The stretch of target surface that this binder covers is mostly helical. Down its middle runs a greasy strip of leucine, phenylalanine, valine and isoleucine side chains. Arginines crowd its edges, along with a lysine and a lone glutamate. The target is a TetR family transcriptional regulator C-terminal domain-containing protein from Sphingomonadaceae, and the sequence shown may be only one domain of it. Every structure and every binding outcome here is computed; nothing has been measured.

Target sequence: MLIVLCLDDIRGKRTTRLFSELWALANHSDFVADRVRIFYQRVHDYIGEYVALLNPALSPDEVHTVALFISASMEGTTPFAGYEKPWAHKMPALTALAAKSLVELAKTVTSRDIAGLPARLD

Starting binder, a 91-residue minibinder: MSNREELAEAVRVFMRELRRAGIGSPRLFEMLEEDPAEYMGFLSMILFPDDPRLREAMERVRRASPEERARLKAEAARIVAEEVREYREAQ

In silico complex, binder last:
């Protein structure tokens, strides 16, 4: 439900154009970059409330990491399948994949998964 | 203050805050001219979340009837076009 609503909003002309421009402005304005960061922190906190309910074994920092991944996965559709993008016609399929996979991820991911790959020495 | 007057003030405040922060681009101005009520609302929430003048104006637009919103939207578009032109000329 939540993922479907977010991806449906991402398809919109307004959302696609606005966030593309905000990211572009953030490259050249520390003020915009900071405001965008603060906005997304609130988005991550909101998603994290659901992640914590689905997966109570995760620490707050781990919950934030999962919420960030979910947000990034949904945001990543914009440049490819957002309004008037080359693969806009695939957004329904991406929505279905996201709804299935990201909810399952939130439910089942472990602290070990989140710890990541071991550091490599070069 | 009437809904028109409050909206006009909010547009001027919004454009002033953009100018103070040095925020502008051709694409941003196109969006604001095209649908000022929607884009100004989103941008205010992200860029200027603590400005009560902008919050109050957006709330009144949100609560207006569909017919009143259409009138306010048309008036906002005219005011934004004027303010954007002045912003560009001041550059």
């Amino acid at each position: 439900m939540l993922i479907v609503l977010c991806l449906d909003d991402i398809r919109g002309k307004r959302t696609t154009r606005l966030f593309s421009e905000l990211w572009a402005l953030a490259n050249h304005s520390d003020f915009v970059a900071d405001r965008v960061r603060i906005f997304y922190q609130r988005v991550h906190d909101y998603i994290g409330e659901y992640v914590a309910l689905l997966n109570p074994a995760l620490s707050p920092d781990e919950v934030h990491t999962v919420a960030l991944f979910i947000s990034a996965s949904m945001e990543g559709t914009t440049p490819f399948a957002g309004y008037e993008k080359p693969w806009a016609h695939k957004m329904p399929a991406l929505t279905a994949l996201a709804a299935k996979s990201l909810v399952e991820l939130a439910k089942t991911v472990t602290s070990r998964d989140i710890a990541g790959l071991p550091a490599r020495l070069d | 203050m009437s809904n028109r007057e409050e909206l006009a003030e909010a547009v001027r405040v919004f454009m002033r805050e953009l100018r103070r922060a040095g925020i502008g681009s051709p694409r941003l101005f196109e969006m604001l001219e095209e649908d000022p009520a929607e884009y100004m609302g989103f941008l205010s929430m992200i860029l200027f979340p603590d400005d009560p003048r902008l919050r109050e104006a957006m709330e009144r637009v949100r609560r207006a009837s569909p017919e009143e919103r259409a009138r306010l939207k048309a008036e906002a578009a005219r005011i934004v076009a004027e303010e954007v032109r002045e912003y560009r000329e001041a550059q």

In the starting model, the binder's third helix lies along the greasy strip. Its Leu43, Ile46 and Leu47 reach target residues such as Leu18, Leu22, Phe19 and Phe39, while Phe48 meets Phe31. On helix 2, the binder's Glu34 forms salt bridges with the target's Lys13 and Arg17, and in the loop before it Ser25 hydrogen-bonds to Glu21. This design is the first baseline.

## Round 1: Phe42→Met + Pro49→Gly + Asp51→Arg

Binder residue Phe42, on helix 3, rests on the target's Leu18. Pro49, in the loop that follows, only grazes Arg35 and Arg42, and Asp51, in the same loop, has no steady contact.

After Phe42→Met + Pro49→Gly + Asp51→Arg, the binder is predicted to hold on to the target more tightly than the baseline does. All three changes are carried forward.

Met42 still rests on Leu18, plausibly because it too is nonpolar. Gly49 grazes Arg35 alone, and Arg51 makes no steady contact. Elsewhere, Ile46 gains a backbone hydrogen bond to Arg35 and Leu28 comes to lie on Glu21, but Glu38 loses its salt bridge with Arg14. The gain can't be assigned to any one change.

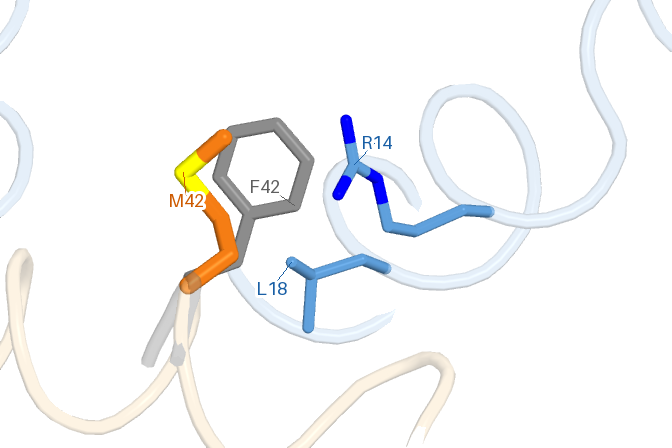
Close-up of Phe42→Met, with the old side chain gray, the new one orange and the target's Arg14 and Leu18 blue. Each close-up shows one of several predicted models, with close polar atoms joined by dashes; a bond that most other predictions lack is treated as absent in the text.

## Round 2: Glu38→Asn + Met45→Glu + Leu54→Val + Ala57→Leu

Glu38, at the start of the binder's helix 3, leans on the target's Arg14. Met45, further along, just brushes Arg35. Leu54 and Ala57 sit on helix 4, without steady contact with the target.

The complex between the target and this four-change variant is predicted to bind more tightly than the baseline. All four changes join it.

Asn38 keeps the contact with Arg14, and Glu45 now makes a backbone hydrogen bond to Arg42. Nearby, the binder's Asp35 forms a salt bridge with Arg14, which may be easier without a second acid competing for that arginine. Val54 and Leu57 still don't touch the target, so any effect they have is indirect.

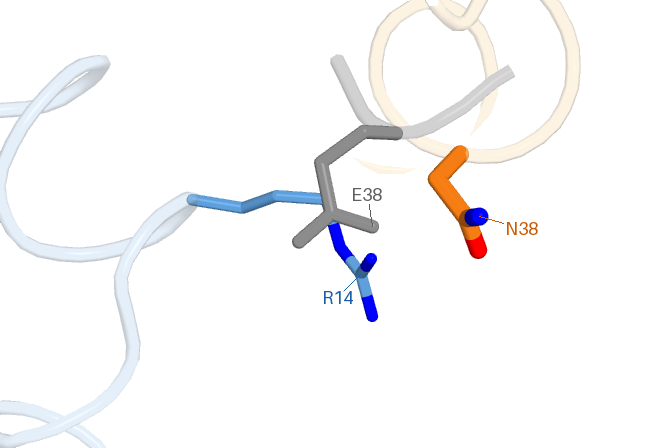
Close-up of Glu38→Asn beside the target's Arg14.

## Round 3: Glu45→Gln + Leu47→Asp + Glu83→Asp

Glu45 has the backbone hydrogen bond to Arg42. Leu47, on the same helix, lies against the target's Leu22 and Arg35 and makes a backbone hydrogen bond to Arg35. Glu83, on helix 5, lightly touches Arg35.

Binding strength for this variant is predicted to be far lower than for the baseline, which stays unchanged.

The model no longer places the binder with confidence, so there are no new contacts to read. A likely contributor is Asp47, which would set a charge against greasy Leu22.

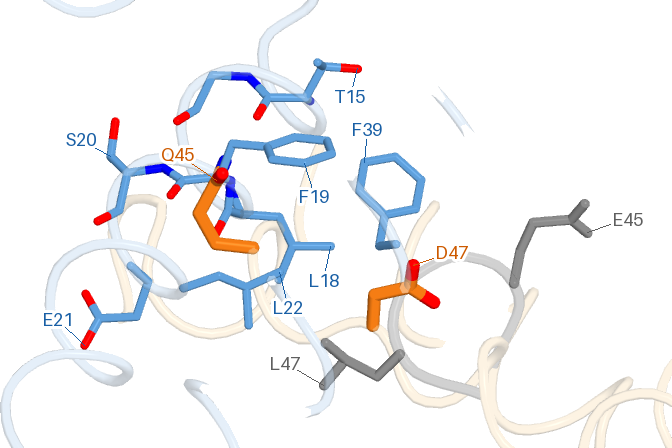
Close-up of Leu47→Asp and Glu45→Gln, laid onto the earlier design's pose, near target residues including Leu18, Phe19, Leu22 and Phe39.

## Round 4: Tyr39→Arg + Leu47→Val

Tyr39, on the binder's helix 3, covers the target's Arg14 and Leu18. Leu47 has the contacts with Leu22 and Arg35 described above.

Logged Tyr39→Arg + Leu47→Val. Predicted affinity for the target: much worsened. Neither change is kept.

Again the binder's placement is uncertain. Arg39 would bring positive charge to a patch that already holds Arg14, Arg17 and Lys13, so repulsion is a reasonable suspect, though the smaller Val47 may also matter.

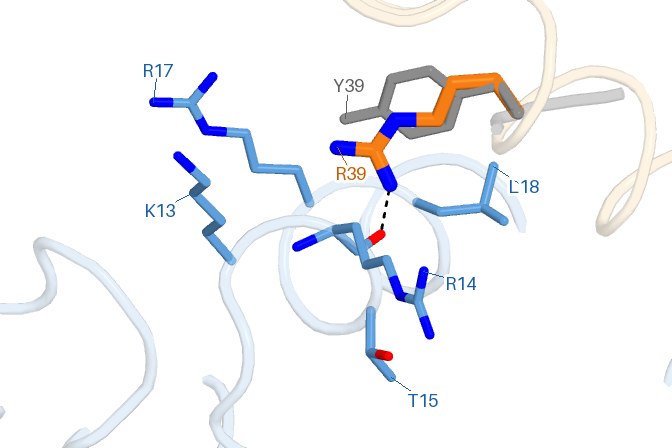
Close-up of Tyr39→Arg near the target's Lys13, Arg14, Arg17 and Leu18.

## Round 5: Met31→Ala + Leu47→Ile + Asp50→Pro + Tyr87→Arg

Met31, on helix 2, spreads over the target's Arg17, Leu18 and Glu21. Leu47 is as before. Asp50, in the loop after helix 3, has a salt bridge with Arg35 and also touches Ile38. Tyr87, on helix 5, lies on Phe31.

The affinity conferred by these four changes is predicted to trail that of the baseline by a wide margin. The baseline stands.

No dependable pose emerges. Three of the four replacements give up size or charge at a point of contact, and Pro50 in particular can't offer Arg35 a negative partner. How the loss divides among the four is unknown.

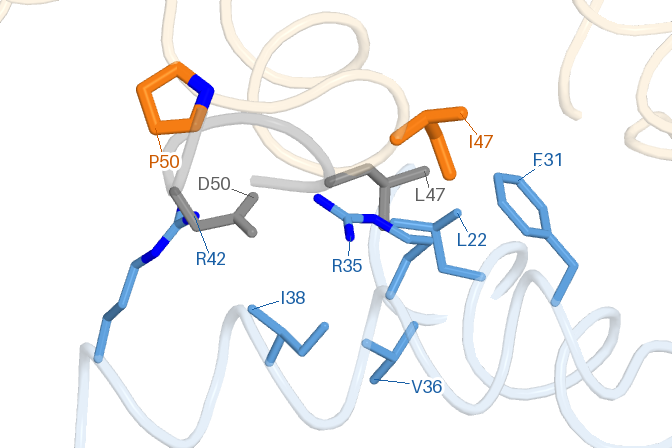
Close-up of Leu47→Ile and Asp50→Pro near target residues including Leu22, Arg35 and Ile38.

## Round 6: Tyr39→Asp + Glu45→Gln + Phe48→Trp + Glu83→Val

Tyr39 sits over Arg14 and Leu18, Glu45 has its backbone hydrogen bond to Arg42, Phe48 meets Phe31, and Glu83 skims Arg35.

With these changes, the binder is predicted to hold on to the target more loosely than the baseline does. None is carried forward.

Asp39 gains a salt bridge with Arg14, yet no longer covers Leu18. Gln45 is left with a faint touch on Arg35, Trp48 stays on Phe31, and Val83 has no steady contact. The new salt bridge perhaps doesn't repay the lost nonpolar cover, since Asp is small and charged where Tyr is broad.

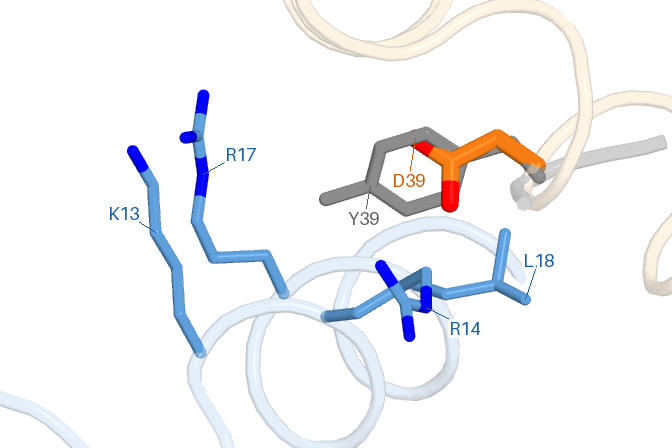
Close-up of Tyr39→Asp near the target's Lys13, Arg14, Arg17 and Leu18.

## Round 7: Phe48→Leu + Asp50→Asn

Phe48 faces the target's Phe31. Asp50 pairs with Arg35 and touches Ile38.

The complex between the target and the Phe48→Leu + Asp50→Asn variant is predicted to bind far less tightly than the baseline, which is kept.

Leu48 has no steady contact with the target. Asn50 still touches Ile38 but loses the salt bridge with Arg35, as expected of a side chain without charge. Both changes cost a contact of their own, and the round doesn't separate them.

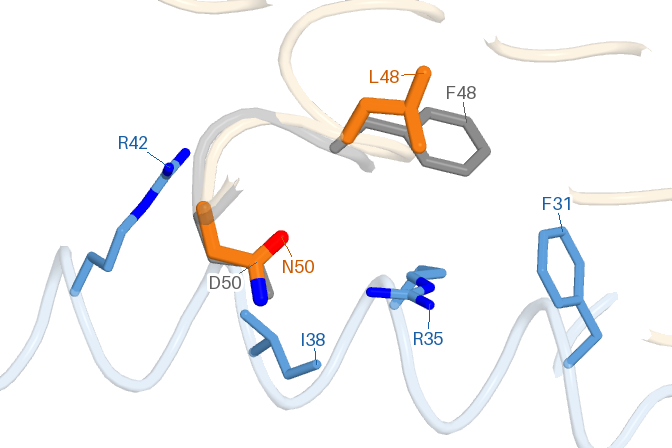
Close-up of Asp50→Asn and Phe48→Leu near the target's Phe31, Arg35, Ile38 and Arg42.

## Round 8: Ile23→Arg + Glu34→Asp + Glu83→Lys

Ile23, in the binder's first loop, rests on the target's Phe31. Glu34, on helix 2, has a salt bridge with Arg17. Glu83 has only its light touch on Arg35.

Binding strength for this variant is predicted to be lower than for the baseline. The three changes are dropped.

Arg23 leaves Phe31 and merely grazes Leu25, Asp34 loses the pairing with Arg17, and Lys83 has no steady contact. One plausible reason is that a charged Arg suits Phe31 poorly where a nonpolar Ile suited it well.

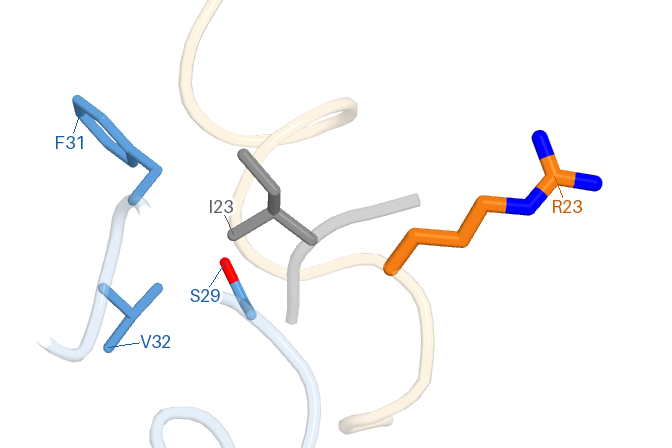
Close-up of Ile23→Arg near the target's Ser29, Phe31 and Val32.

## Round 9: Ile23→Asn + Ser25→His + Arg27→His + Ile46→Asn

Ile23 rests on Phe31. Ser25 hydrogen-bonds to Glu21, and Arg27, at the start of helix 2, lies against that same glutamate. Ile46, on helix 3, fits against the target's Phe19 and Phe39.

Logged all four changes. Predicted affinity for the target: much worsened. The baseline is unchanged.

The contacts, however, look plentiful. Asn23 moves to Leu25 and His28 and hydrogen-bonds to the backbone of His28. His25 and His27 both hydrogen-bond to Glu21, and Asn46 still touches both phenylalanines. Counting partners therefore misleads here; the likelier problem is polar Asn46 set against two aromatic rings.

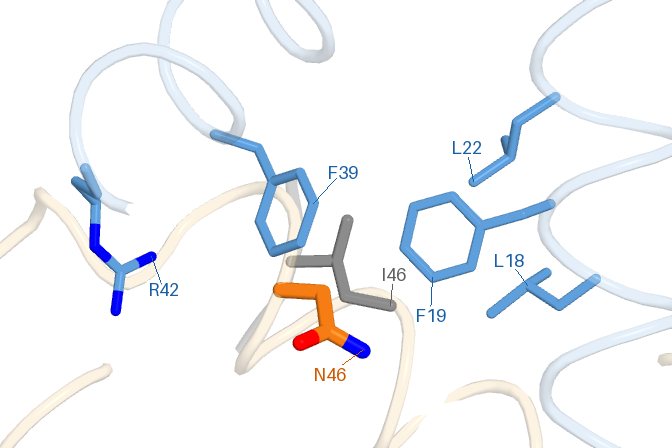
Close-up of Ile46→Asn near the target's Leu18, Phe19, Leu22, Phe39 and Arg42.

## Round 10: Ser25→Tyr + Arg27→Ala + Glu30→Asp + Phe48→Trp

Ser25 and Arg27 both meet the target's Glu21, the first by hydrogen bond. Glu30, on helix 2, barely reaches Arg17, and Phe48 sits on Phe31.

The affinity conferred by this set is predicted to fall far short of the baseline's. Nothing is carried forward.

Tyr25 turns to Leu25 and His28 and gives up the hydrogen bond to Glu21. Ala27 still touches Glu21 but without a positive charge, which may leave that acid poorly answered. Asp30 and Trp48 keep the old contacts, while Asp50, itself unchanged, loses its salt bridge with Arg35.

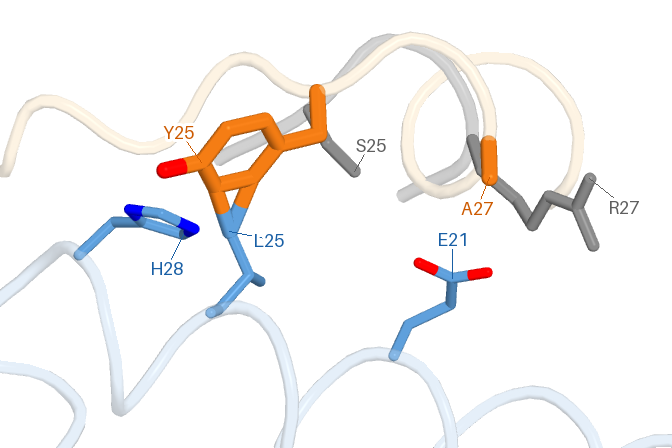
Close-up of Ser25→Tyr and Arg27→Ala near the target's Glu21, Leu25 and His28.

## Round 11: Leu47→Ile + Tyr87→His

Leu47 lies on Leu22 and Arg35, with its backbone hydrogen bond to Arg35. Tyr87 lies on Phe31.

After Leu47→Ile + Tyr87→His, the binder is predicted to hold on to the target more loosely than the baseline does, so both changes are set aside.

Ile47 and His87 keep every contact of the residues they replace. The contacts don't explain the loss.

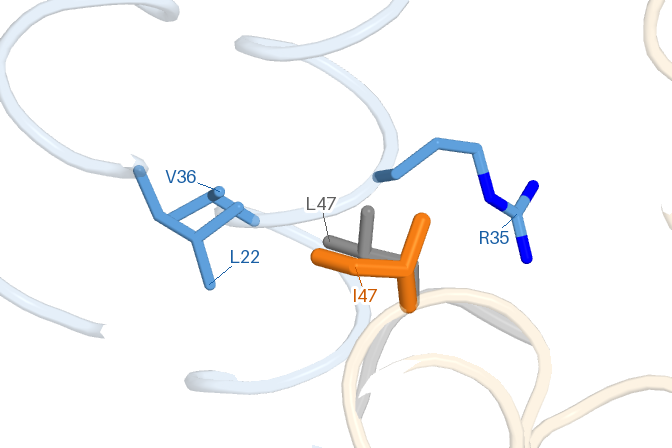
Close-up of Leu47→Ile near the target's Leu22, Arg35 and Val36.

## Round 12: Arg27→Glu + Ile46→Met + Val84→Met + Tyr87→His

Arg27 lies against Glu21, and Ile46 against Phe19 and Phe39. Val84 and Tyr87, neighbors on helix 5, both touch Phe31.

The complex between the target and this variant is predicted to bind far less tightly than the baseline, which remains in place.

Glu27 finds a salt bridge with Arg17 but still sits beside Glu21, where two negative charges probably repel. Met46 adds Leu22 to its two phenylalanines, Met84 loses Phe31, and His87 keeps it.

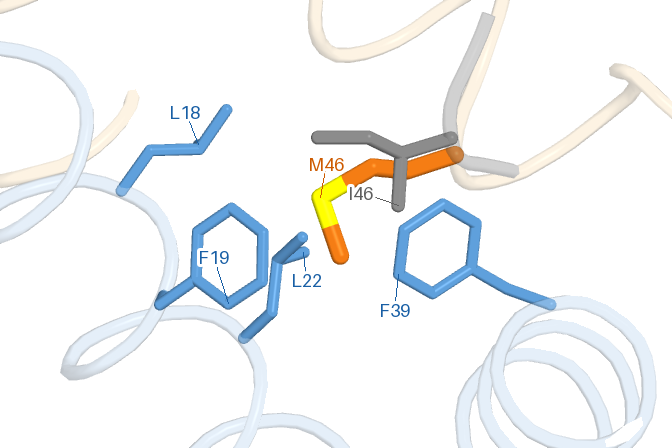
Close-up of Ile46→Met near the target's Leu18, Phe19, Leu22 and Phe39.

## Round 13: Glu30→Arg + Ile46→Thr + Leu47→Phe

Glu30 barely reaches Arg17. Ile46 fits against Phe19 and Phe39, and Leu47 against Leu22 and Arg35.

Binding strength for this variant is predicted to be lower than for the baseline. The changes are not adopted.

Phe47 spreads further, adding Val32 and Val36 and keeping the backbone hydrogen bond. Thr46 holds both phenylalanines. Arg30 has no steady contact, but the neighboring Glu34 loses its salt bridge with Arg17, perhaps because Arg30 adds positive charge nearby.

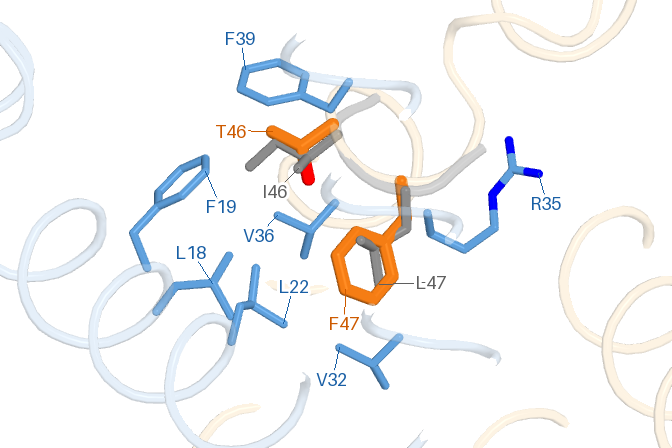
Close-up of Ile46→Thr and Leu47→Phe near target residues including Phe19, Leu22, Val32, Arg35 and Phe39.

## Round 14: Leu43→Ile + Ser44→Leu

Leu43, on helix 3, touches the target's Leu18 and Leu22. Ser44, next to it, has no steady contact.

Logged Leu43→Ile + Ser44→Leu. Predicted affinity for the target: improved. Both changes enter the baseline.

Ile43 keeps Leu18 but no longer reaches Leu22, and Leu44 doesn't touch the target steadily. The direct contacts therefore don't account for the gain.

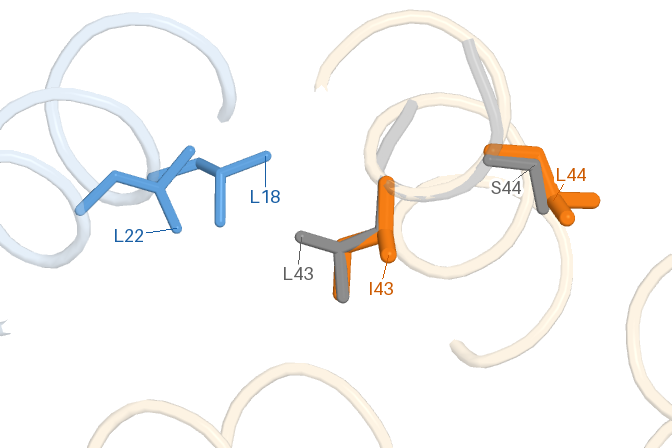
Close-up of Leu43→Ile and Ser44→Leu near the target's Leu18 and Leu22.

## Round 15: Glu30→Lys + Asn38→Tyr + Phe48→Met + Arg51→Met

Glu30 barely reaches Arg17, Asn38 leans on Arg14, and Phe48 sits on Phe31. Arg51 lies close to the target's Arg35, a pairing of like charges.

The affinity conferred by these four changes is predicted to trail the baseline's by a wide margin. None is retained.

Tyr38 keeps Arg14 and gains a hydrogen bond to Thr15, Met48 stays on Phe31, and Met51 brushes Arg35 without the like charge. Lys30 has no steady contact; like Arg30 earlier, it may bring unwelcome positive charge toward Arg17.

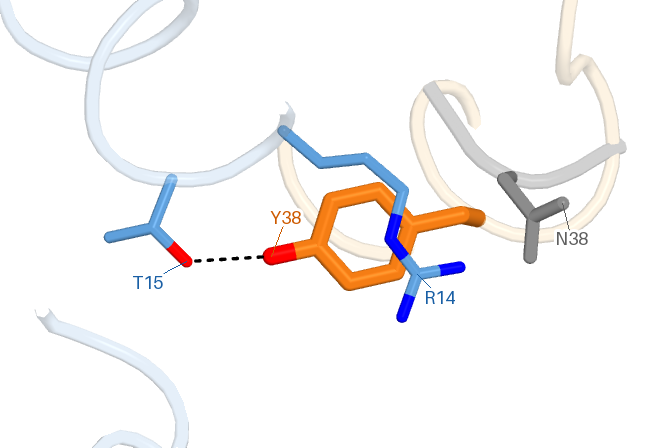
Close-up of Asn38→Tyr near the target's Arg14 and Thr15.

## Round 16: Glu34→Pro + Tyr39→Trp + Phe48→Leu

Glu34 has its salt bridge with Arg17. Tyr39 covers Arg14 and Leu18 and hydrogen-bonds to Arg17. Phe48 faces Phe31.

After these three changes, the binder is predicted to hold on to the target far more loosely than the baseline does. The baseline stays as it was.

The model gives no trustworthy placement. Pro34 has no charge to offer Arg17, which is a likely part of the loss, but the round can't weigh it against the other two changes.

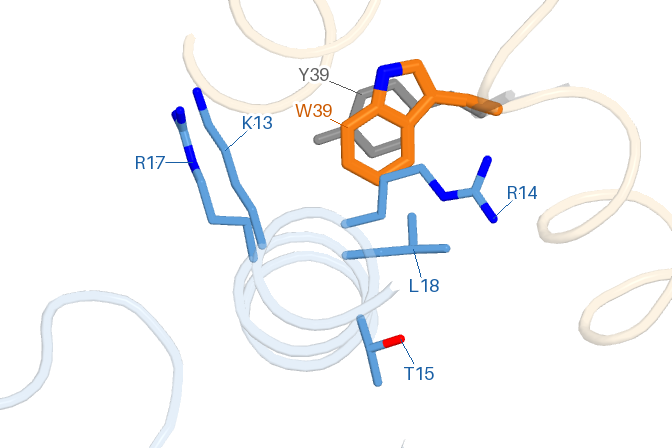
Close-up of Tyr39→Trp near the target's Lys13, Arg14, Thr15, Arg17 and Leu18.

## The best design

The best design overall is the one from Round 14, carrying the changes of Rounds 1, 2 and 14. It is predicted to bind far more tightly than the starting design, and its modelled interface is confident.

Best binder sequence: MSNREELAEAVRVFMRELRRAGIGSPRLFEMLEEDPANYMGMILEILFGDRPRVRELMERVRRASPEERARLKAEAARIVAEEVREYREAQ

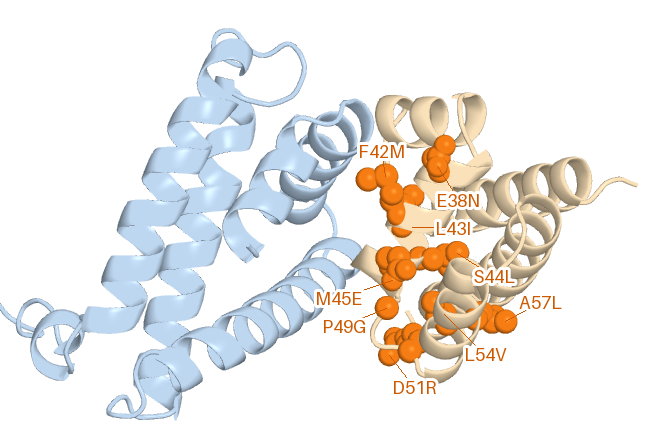
The whole final complex, with the target pale blue, the binder pale orange and the side chains that differ from the start shown as orange spheres.

## What this target wants from a binder

Every round combines changes, so these lessons are what the predictions favor, not isolated effects.

The center of the interface calls for nonpolar side chains. Binder positions 46 and 47 face Phe19, Phe39 and Leu22, and the predictions favor Ile46 and Leu47: every set that replaces either one fares worse, even when the contacts survive. Around Phe31, Ile23, Phe48, Val84 and Tyr87 form a second greasy cluster. Polar or charged residues at 23 and a leucine at 48 accompany losses, but so does Trp48, which keeps its contact. Near Leu18, nonpolar Met42 and Ile43 both belong to improved sets, and Tyr39 is favored over Arg, Asp or Trp.

The rim calls for matched charge. Glu34 answers Arg17, Asp35 answers Arg14, and Asp50 answers Arg35, while Ser25 and Arg27 serve Glu21. Sets that remove the charge at 34 or 50, or reverse it at 27, are predicted to bind worse. Extra positive charge at 30 or 39 also looks unwise, though Arg51 sits near Arg35 in the best design, so the rule isn't absolute.

Finally, a new contact is not proof of a better binder. Several losing sets gain hydrogen bonds or salt bridges, and the Round 14 gain comes with one contact fewer at position 43.